The target is a response regulatory domain-containing protein from Reichenbachiella.

Target sequence: MPNQKKVYVIDDDPILQKIMKKMLFNYNPEIEVALFLHGEEAIRQLKADTVLPDLIFLDINMPIMDAWDFIEAYELLNIPKVVIYILSSSIDYRDIDRAKGIDLIKDYLVKPLRKERLIEICELELK

Starting nanobody (VHH), numbered sequentially along the chain: QVQLVESGGGLVQPGRSLRLSCAASGYTVGEYFMAWYRQAPGKQRELVASISVRGNRGYADSVKGRFTISRDNGKNTVYLQMNSLKPEDTAVYYCNVIGDDYWGQGTQVTVSS

Folding the sequences together gives this model.
């Protein structure tokens, strides 16, 4: 299927994952949404996939591998860059500043993600 | 050729300690994101501890405060220090690079009265 878009949601909160999947479906039901409760599972999928996601939403605070560990593991895969948005409850300026210093991270979003902001992101990254 | 050999498992009583070793050949452990996994009978293999290239350490909630991952780049070895062992820690323990699908034989840890 040419032009099918793929989005990863990496977050240890299954309620947030359901909300994100529903909002993405309402935006475009043809988007393939992959949900990961753990960063290691997402790294494994990135290594296995022949088609990379167009967009990743990445939580900071996850068990075992936080967002910064995920970024490090991603870079070790030596695959093309994918657009990553941090989506986190953290308002700690140290986390925000750290994200600004990382080229892979397009923006830092504070939970909850409003529908209007999701639409803006999807129009920018998935069109 | 990359090889990871786990060792240091055994049978111990609850509350005791073990130290697992993961000797690597064919690549440098300090240049990879290394992890320990475990698999209990009838369960899926789970990630229990990780150490990033920068030395960041992460732990599953079930082992936090009891287990410590470390590495010795001079010996090209990753360690898992397991303190205050519980029967639920009984499993085969594997080390690996994060995201890699190759698995060694592992080392058996059995915690029983």
């Amino acid at each position: 299927m040419p032009n099918q878009k793929k989005v990863y949601v990496i977050d240890d909160d299954p309620i947030l994952q359901k909300i994100m999947k529903k909002m993405l479906f309402n935006y475009n039901p043809e988007i393939e949404v992959a949900l990961f409760l753990h960063g290691e599972e997402a790294i494994r999928q990135l290594k296995a996939d022949t088609v990379l996601p167009d967009l990743i939403f990445l939580d900071i605070n996850m068990p075992i591998m936080d967002a910064w560990d995920f970024i490090e593991a991603y870079e070790l895969l030596n695959i093309p860059k994918v657009v990553i948005y941090i989506l986190s409850s953290s308002i700690d300026y140290r986390d925000i500043d750290r994200a600004k210093g990382i080229d892979l991270i397009k923006d830092y979003l504070v939970k909850p993600l409003r529908k209007e902001r999701l639409i803006e992101i999807c129009e920018l990254e998935l069109k | 050729q990359v090889q990871l050999v786990e060792s240091g498992g055994g049978l111990v009583q609850p509350g005791r300690s073990l130290r697992l070793s993961c000797a690597a050949s064919g690549y440098t452990v300090g240049e990879y994101f290394m992890a320990w996994y475990r698999q209990a009978p009838g369960k899926q293999r789970e990630l229990v501890a990780s150490i990033s290239v920068r030395g960041n350490r992460g732990y599953a909630d079930s082992v936090k405060g009891r287990f410590t991952i470390s590495r010795d780049n001079g010996k090209n070895t990753v360690y898992l220090q397991m303190n205050s062992l519980k029967p639920e820690d009984t499993a085969v323990y594997y080390c690996n690079v994060i995201g890699d699908d190759y698995w060694g034989q592992g080392t058996q840890v059995t915690v029983s009265s």

All structures here, and all verdicts on whether a mutation strengthens, weakens or preserves binding, are computed rather than measured.

We begin with G99→F in the binder's CDR3, where the glycine lightly brushes target residues E40, I43, R44 and K47. The mutant's predicted affinity is far lower than that of the starting design, which remains the current lead. No reliable bound structure emerges. Glycine has no side chain, so a likely explanation is that the loop lies too close to the target helix to admit a ring.

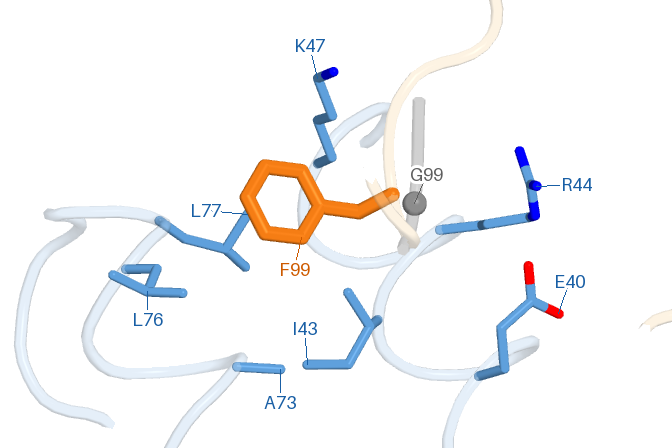
G99→F near target E40, I43, R44 and K47, with the old residue in gray, the new one in orange and the target's residues in blue. Dashes in these pictures mark polar contacts in a single prediction; only those that persist from model to model count as bonds in the text.

Next door, I98→L alters a CDR3 side chain that rests against target E40, I43 and M65. Taken alone, this mutant is expected to bind about as tightly as the current lead, so I98 stays. Leucine keeps those contacts, as suits a hydrophobic residue of equal size. It also adds a backbone hydrogen bond to target K47, with no evident benefit.

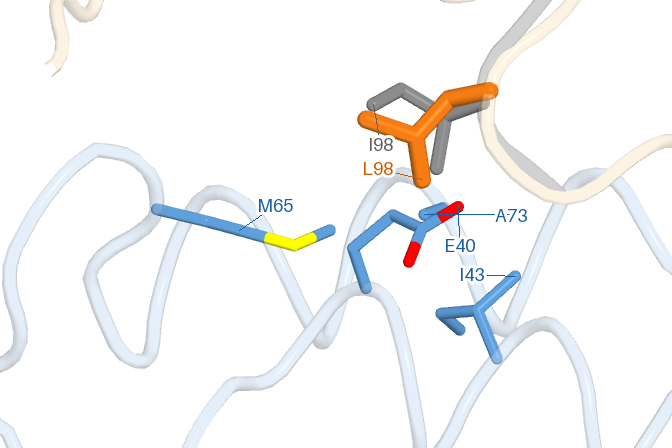
I98→L among target E40, I43, M65 and A73.

In CDR2, R54→K replaces an arginine that forms a salt bridge with target E72 but also sits near the like charge of target R98. If we introduce it, we see steady predicted binding, and R54 is retained. The lysine lies against E72, with a backbone hydrogen bond in place of the salt bridge. Elsewhere, binder D101 settles against target R44, while binder A60 loses touch with target I64. These gains and losses may cancel.

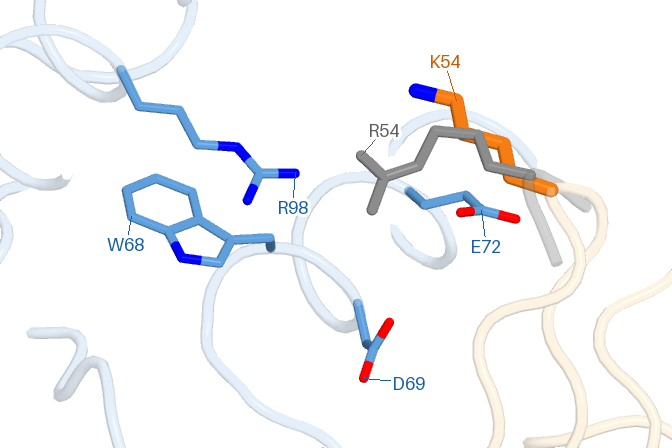
R54→K beside target W68, D69, E72 and R98.

Now consider S52→N, R54→Q and G58→R, all in CDR2. S52 hydrogen-bonds to target E72, R54 pairs with the same glutamate, and G58 grazes target I64. Introduce all three and what you get is a steep decline in predicted binding, so none is kept. The new contacts cannot be assigned with confidence. Disturbing both links to E72 is a plausible cause, but we cannot separate the three effects.

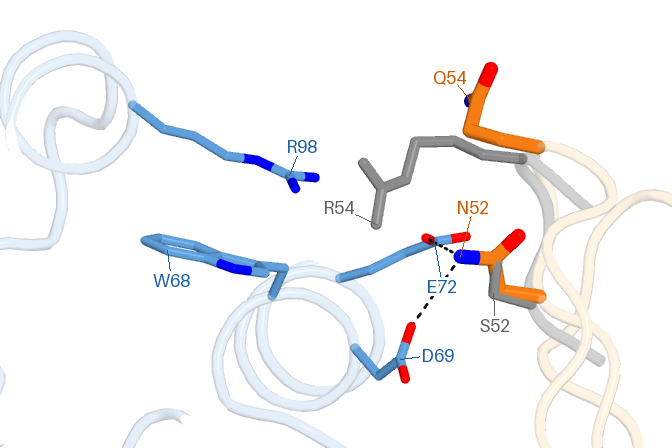
S52→N and R54→Q with target W68, D69, E72 and R98.

S52→Y changes only the serine that hydrogen-bonds to target E72. If it goes ahead, the current lead is predicted to be by far the better binder. The mutant has no dependable placement on the target. Tyrosine still offers a hydroxyl, but at the end of a large ring that probably does not fit here.

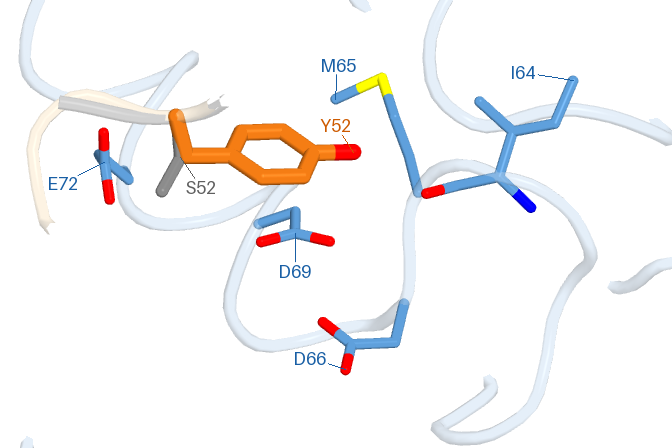
S52→Y, laid onto the earlier design's pose, near target M65, D66, D69 and E72.

F33→N, S52→D and D100→E span all three binding loops. F33, in CDR1, lies against target M65, D69 and A73, and S52 bonds to target E72. D100 makes a backbone hydrogen bond to target R44 and a salt bridge with target K47. Computed affinity is far lower than the current lead's, and the bound arrangement is uncertain. Losing the aromatic surface could be costly, as could placing a negative charge beside E72.

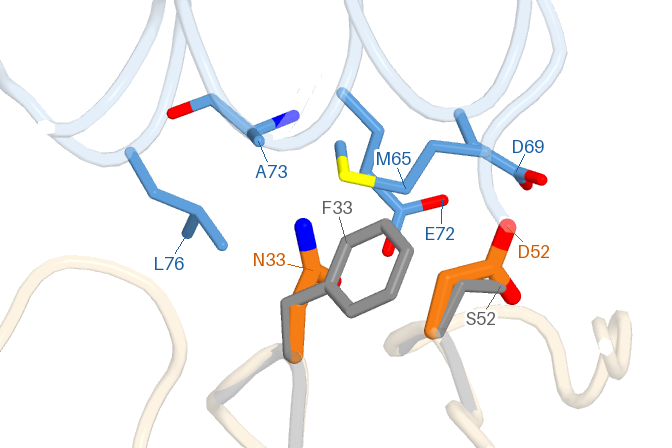
F33→N and S52→D, superimposed on the earlier design's pose, with target M65, D69, E72 and A73.

G99→S puts a small side chain on the glycine that skims target E40, I43, R44 and K47. On its own, it is predicted to bind less tightly than the current lead, and no trustworthy complex results. The penalty is milder than with phenylalanine, which fits a cramped site, although the loop may also need glycine's backbone freedom.

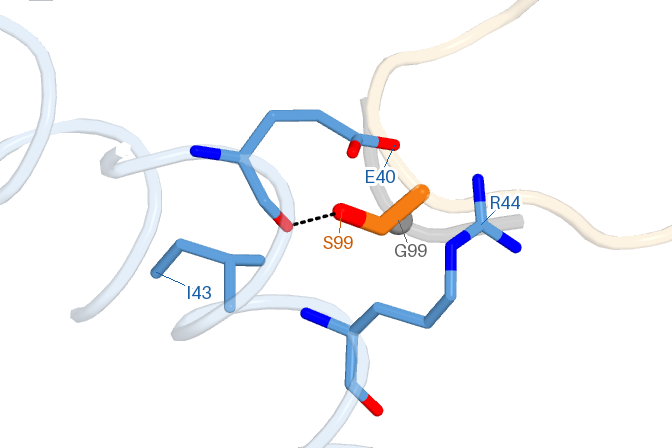
G99→S facing target E40, I43 and R44.

S52→R replaces the serine bonded to target E72 with a positively charged residue. If we make this change, we see much looser modelled binding. We might expect arginine to pair with the nearby acids, but there is no reliable structure to show that it does. As with tyrosine, size seems the likelier influence.

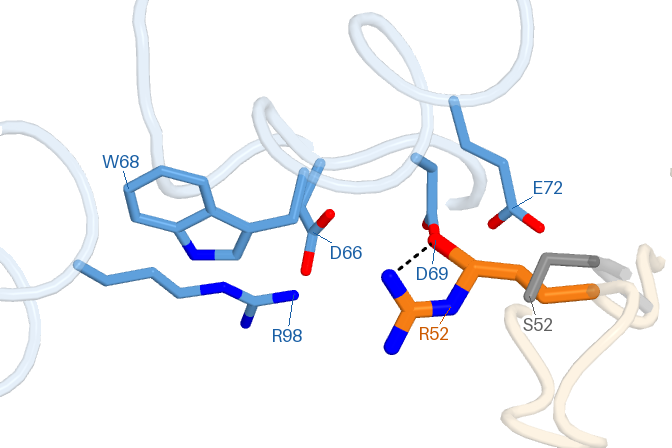
S52→R near target D66, D69, E72 and R98.

G58→F adds an aromatic ring where CDR2 only just reaches target I64. Introduce it and you get a large drop in predicted binding, with no well-defined complex. A hydrophobic neighbor does not guarantee room for a ring, and the glycine may matter for the local backbone shape.

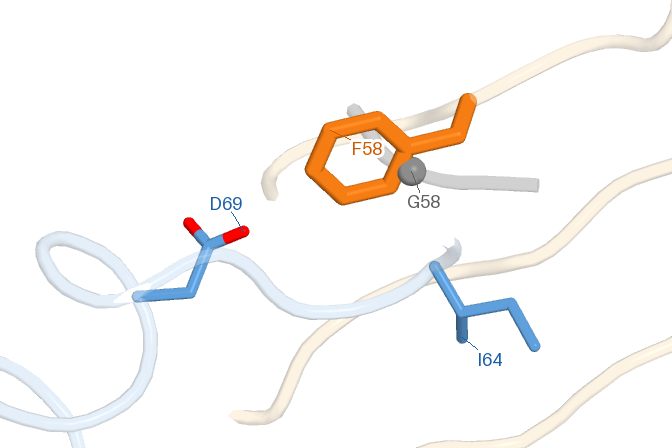
G58→F beside target I64 and D69.

I98→M returns to the CDR3 residue nestled against target E40, I43 and M65. With this mutation in place, the current lead is expected to be much the stronger binder. The methionine's contacts remain unresolved. Since leucine is tolerated, being hydrophobic is apparently not enough: a compact, branched side chain may fit where a long, flexible one does not.

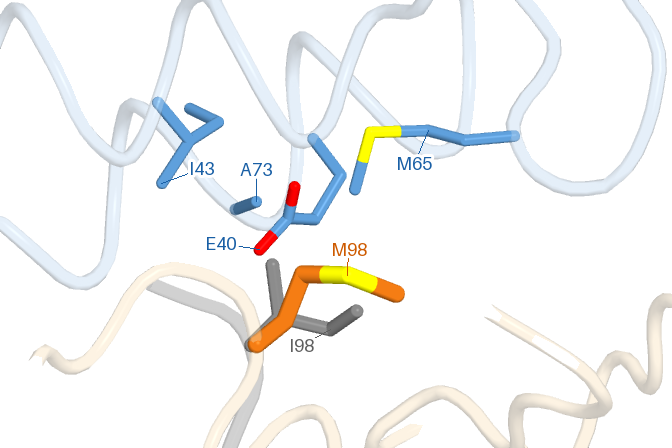
I98→M among target E40, I43, M65 and A73.

The next mutant combines F33→M, D100→S and D101→S. F33 covers target M65, D69 and A73, while the two CDR3 aspartates form salt bridges with target K47 and R44, respectively. Its predicted affinity is lower than the current lead's, and its position on the target is unclear. Serine cannot replace either charge and methionine lacks the flat ring, so any of the three could contribute.

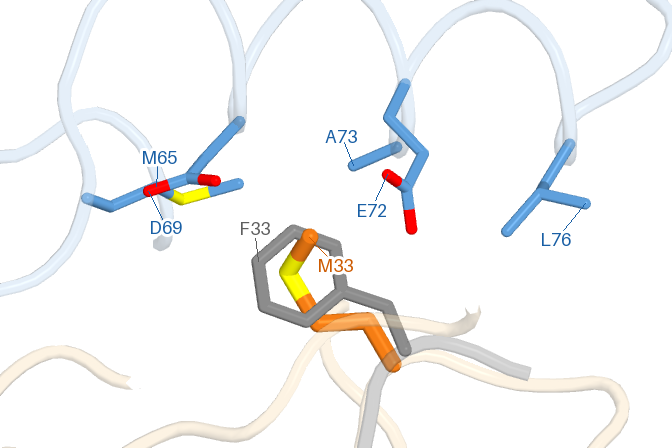
F33→M with target M65, D69, E72 and A73.

F33→H, S50→I and G58→E change the ring over target M65, D69 and A73, along with two CDR2 residues at the edge of target I64. Taken together, they are predicted to bind far less tightly than the current lead. With no credible complex, we can only suggest causes: a more polar ring, crowding near I64, or an added negative charge facing an acidic region.

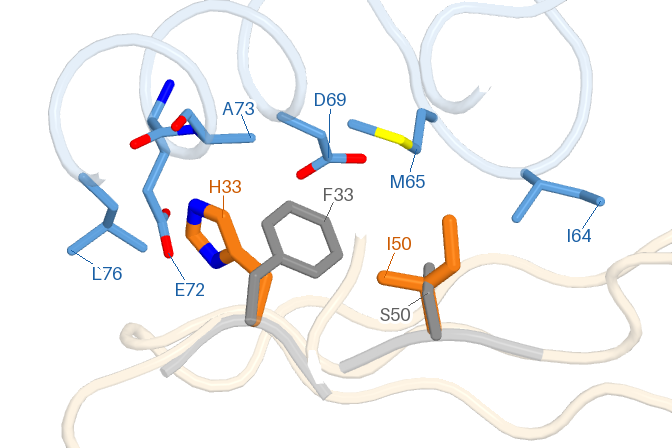
F33→H and S50→I, laid onto the earlier design's pose, near target I64, M65, D69 and A73.

F33→R comes with Y59→S in CDR2 and G99→Q. F33 sits on the target's M65 patch, Y59 brushes target I64, and G99 skims the target helix from E40 to K47. If we introduce the set, we see much weaker computed binding and no settled binding geometry. The single mutations at position 99 make the glutamine a suspect, though the other two changes may add to the loss.

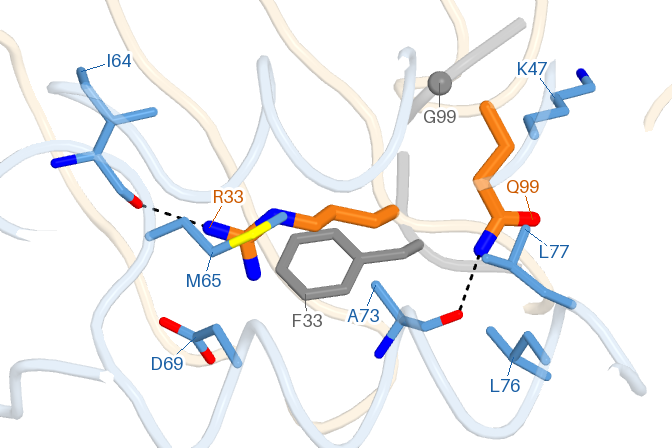
F33→R and G99→Q with target K47, M65, D69, A73 and L76.

Now take S50→I, V53→K and D101→R. S50 lightly touches target I64, V53 in CDR2 makes a backbone hydrogen bond to target E72, and D101 pairs with target R44. Make these changes and the result is a sharp fall in predicted binding. The new contacts are uncertain. Arginine at 101 could repel R44, but S50→I also appears in an earlier mutant that fares badly, so the blame cannot be assigned.

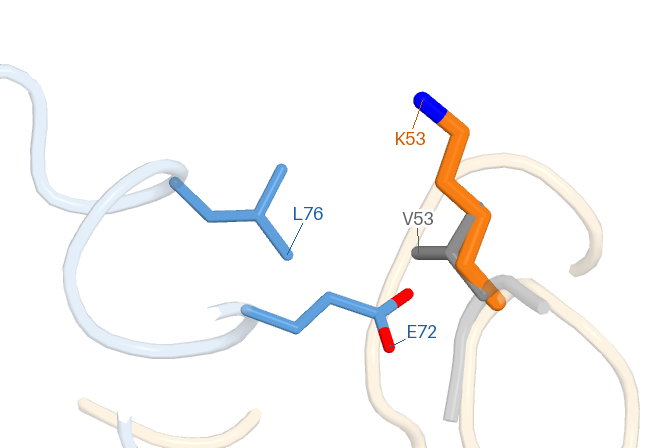
V53→K beside target E72 and L76.

Y59→W enlarges a CDR2 aromatic residue that has only marginal contact with target I64. If it goes ahead, the current lead, still the starting design, is predicted to remain the better binder. The mutant cannot be placed reliably, and so slight an original contact does not explain the loss.

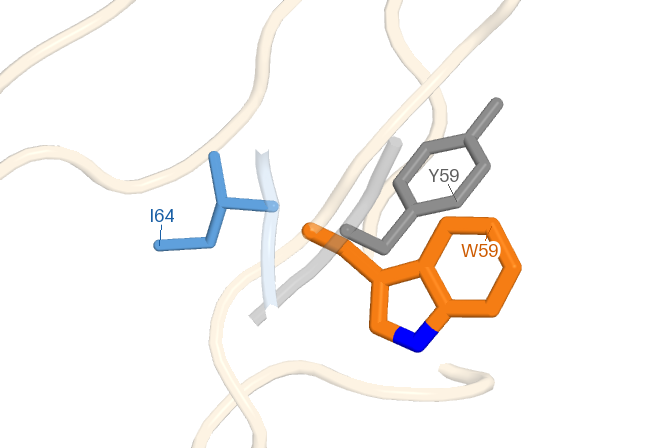
Y59→W near target I64.

N56→H alters the CDR2 asparagine that hydrogen-bonds to target D69. Predicted affinity is higher, and this mutant becomes the current lead. Histidine preserves the hydrogen bond and also rests against D69. The gain probably comes from adding contact surface while keeping a polar group that suits the aspartate.

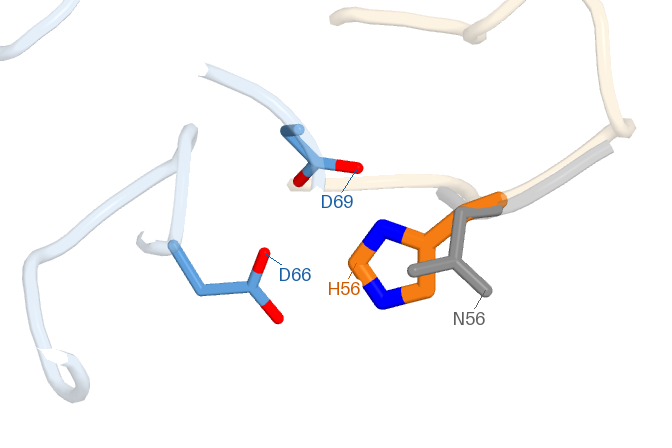
N56→H with target D66 and D69.

With H56 carried forward, S52→M replaces a serine that now only grazes target D69 and E72. This mutant is expected to bind far less tightly than the current lead, so S52 stays. No convincing complex is found. Aromatic, charged and now flexible hydrophobic replacements all fare badly, suggesting that serine's small size matters even when its contacts are faint.

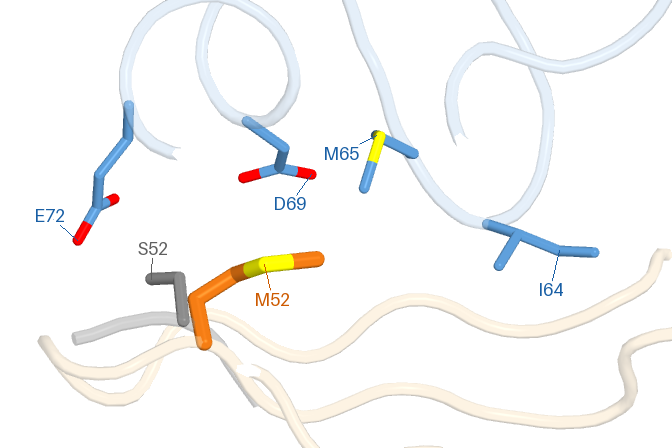
S52→M near target I64, M65, D69 and E72.

S50→T adds a methyl group to the CDR2 serine at the fringe of target I64. If we introduce it, we see tighter predicted binding, and T50 joins H56 in the current lead. Threonine makes light contact with both I64 and M65 of the target. It may fill a small hydrophobic gap while retaining the hydroxyl. Isoleucine is larger and lacks that hydroxyl, but we have seen it only in combinations.

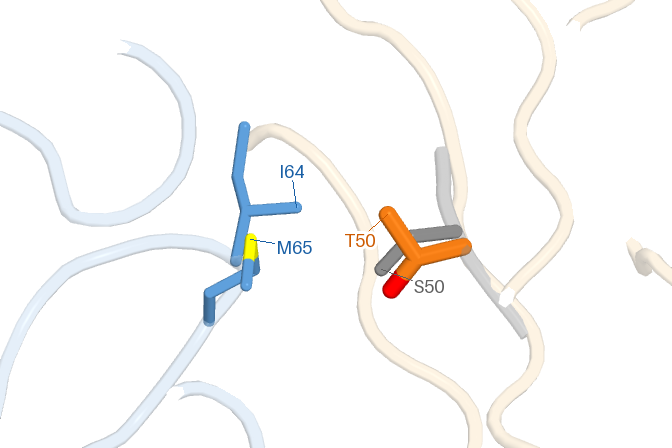
S50→T beside target I64 and M65.

Y32→E in CDR1 is combined with I98→V and D101→S. Y32 scarcely reaches target L76, I98 lies against target E40, I43 and M65, and D101 forms a salt bridge with target R44. Introduce these and what you get is an improvement in predicted binding, so all three are kept.

E32 has no stable target contact, and S101 only brushes R44. V98 keeps isoleucine's contacts and adds a backbone hydrogen bond to target K47. The binder's framework Y37 gains a hydrogen bond to target R44, and its G99 gains a backbone hydrogen bond to target E40. CDR3 may be seating itself better against the helix, offsetting the lost salt bridge, but no single mutation can take the credit.

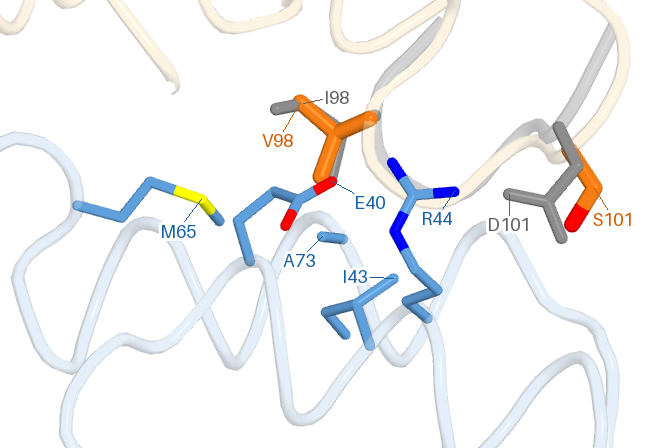
I98→V and D101→S with target E40, I43, R44 and M65.

The best design overall carries Y32→E, S50→T, N56→H, I98→V and D101→S. It is predicted to bind far better than the starting nanobody, and its interface is modelled with confidence.

Final sequence: QVQLVESGGGLVQPGRSLRLSCAASGYTVGEEFMAWYRQAPGKQRELVATISVRGHRGYADSVKGRFTISRDNGKNTVYLQMNSLKPEDTAVYYCNVVGDSYWGQGTQVTVSS

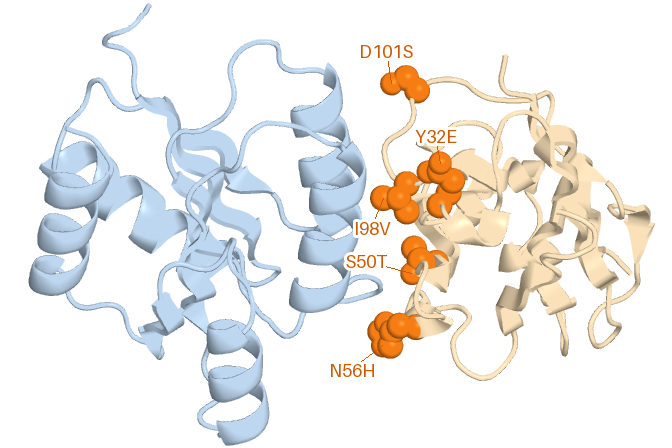
The whole final complex, with the target in pale blue, the binder in pale orange and the side chains that differ from the start as orange spheres.

What does this target want from a binder? The predictions favor closely fitted, largely hydrophobic contact around target I43, I64, M65 and A73. The binder supplies an aromatic F33, a compact, branched residue at 98 and a small threonine at 50, with framework L47 and A60 against I64. Every mutant lacking F33 has weaker predicted binding, although each also carries other mutations.

Around this patch, the predictions favor polar partners for the target's charges. Target D69 and E72 are met by binder H56, a backbone hydrogen bond from V53, and R54, which forms salt bridges with both in the final design. Lysine at 54 does about as well in the starting design. Target E40, R44 and K47 are met by binder Y37, backbone hydrogen bonds along CDR3 and the acidic D100. The charge at binder position 101 is dispensable, at least alongside E32 and V98.

On the binder, the predictions argue against enlarging S52 or G99, placing a bulky residue at 58, or using methionine at 98 or tryptophan at 59. At this interface they favor modest changes in shape that keep the small residues small and preserve the central packing.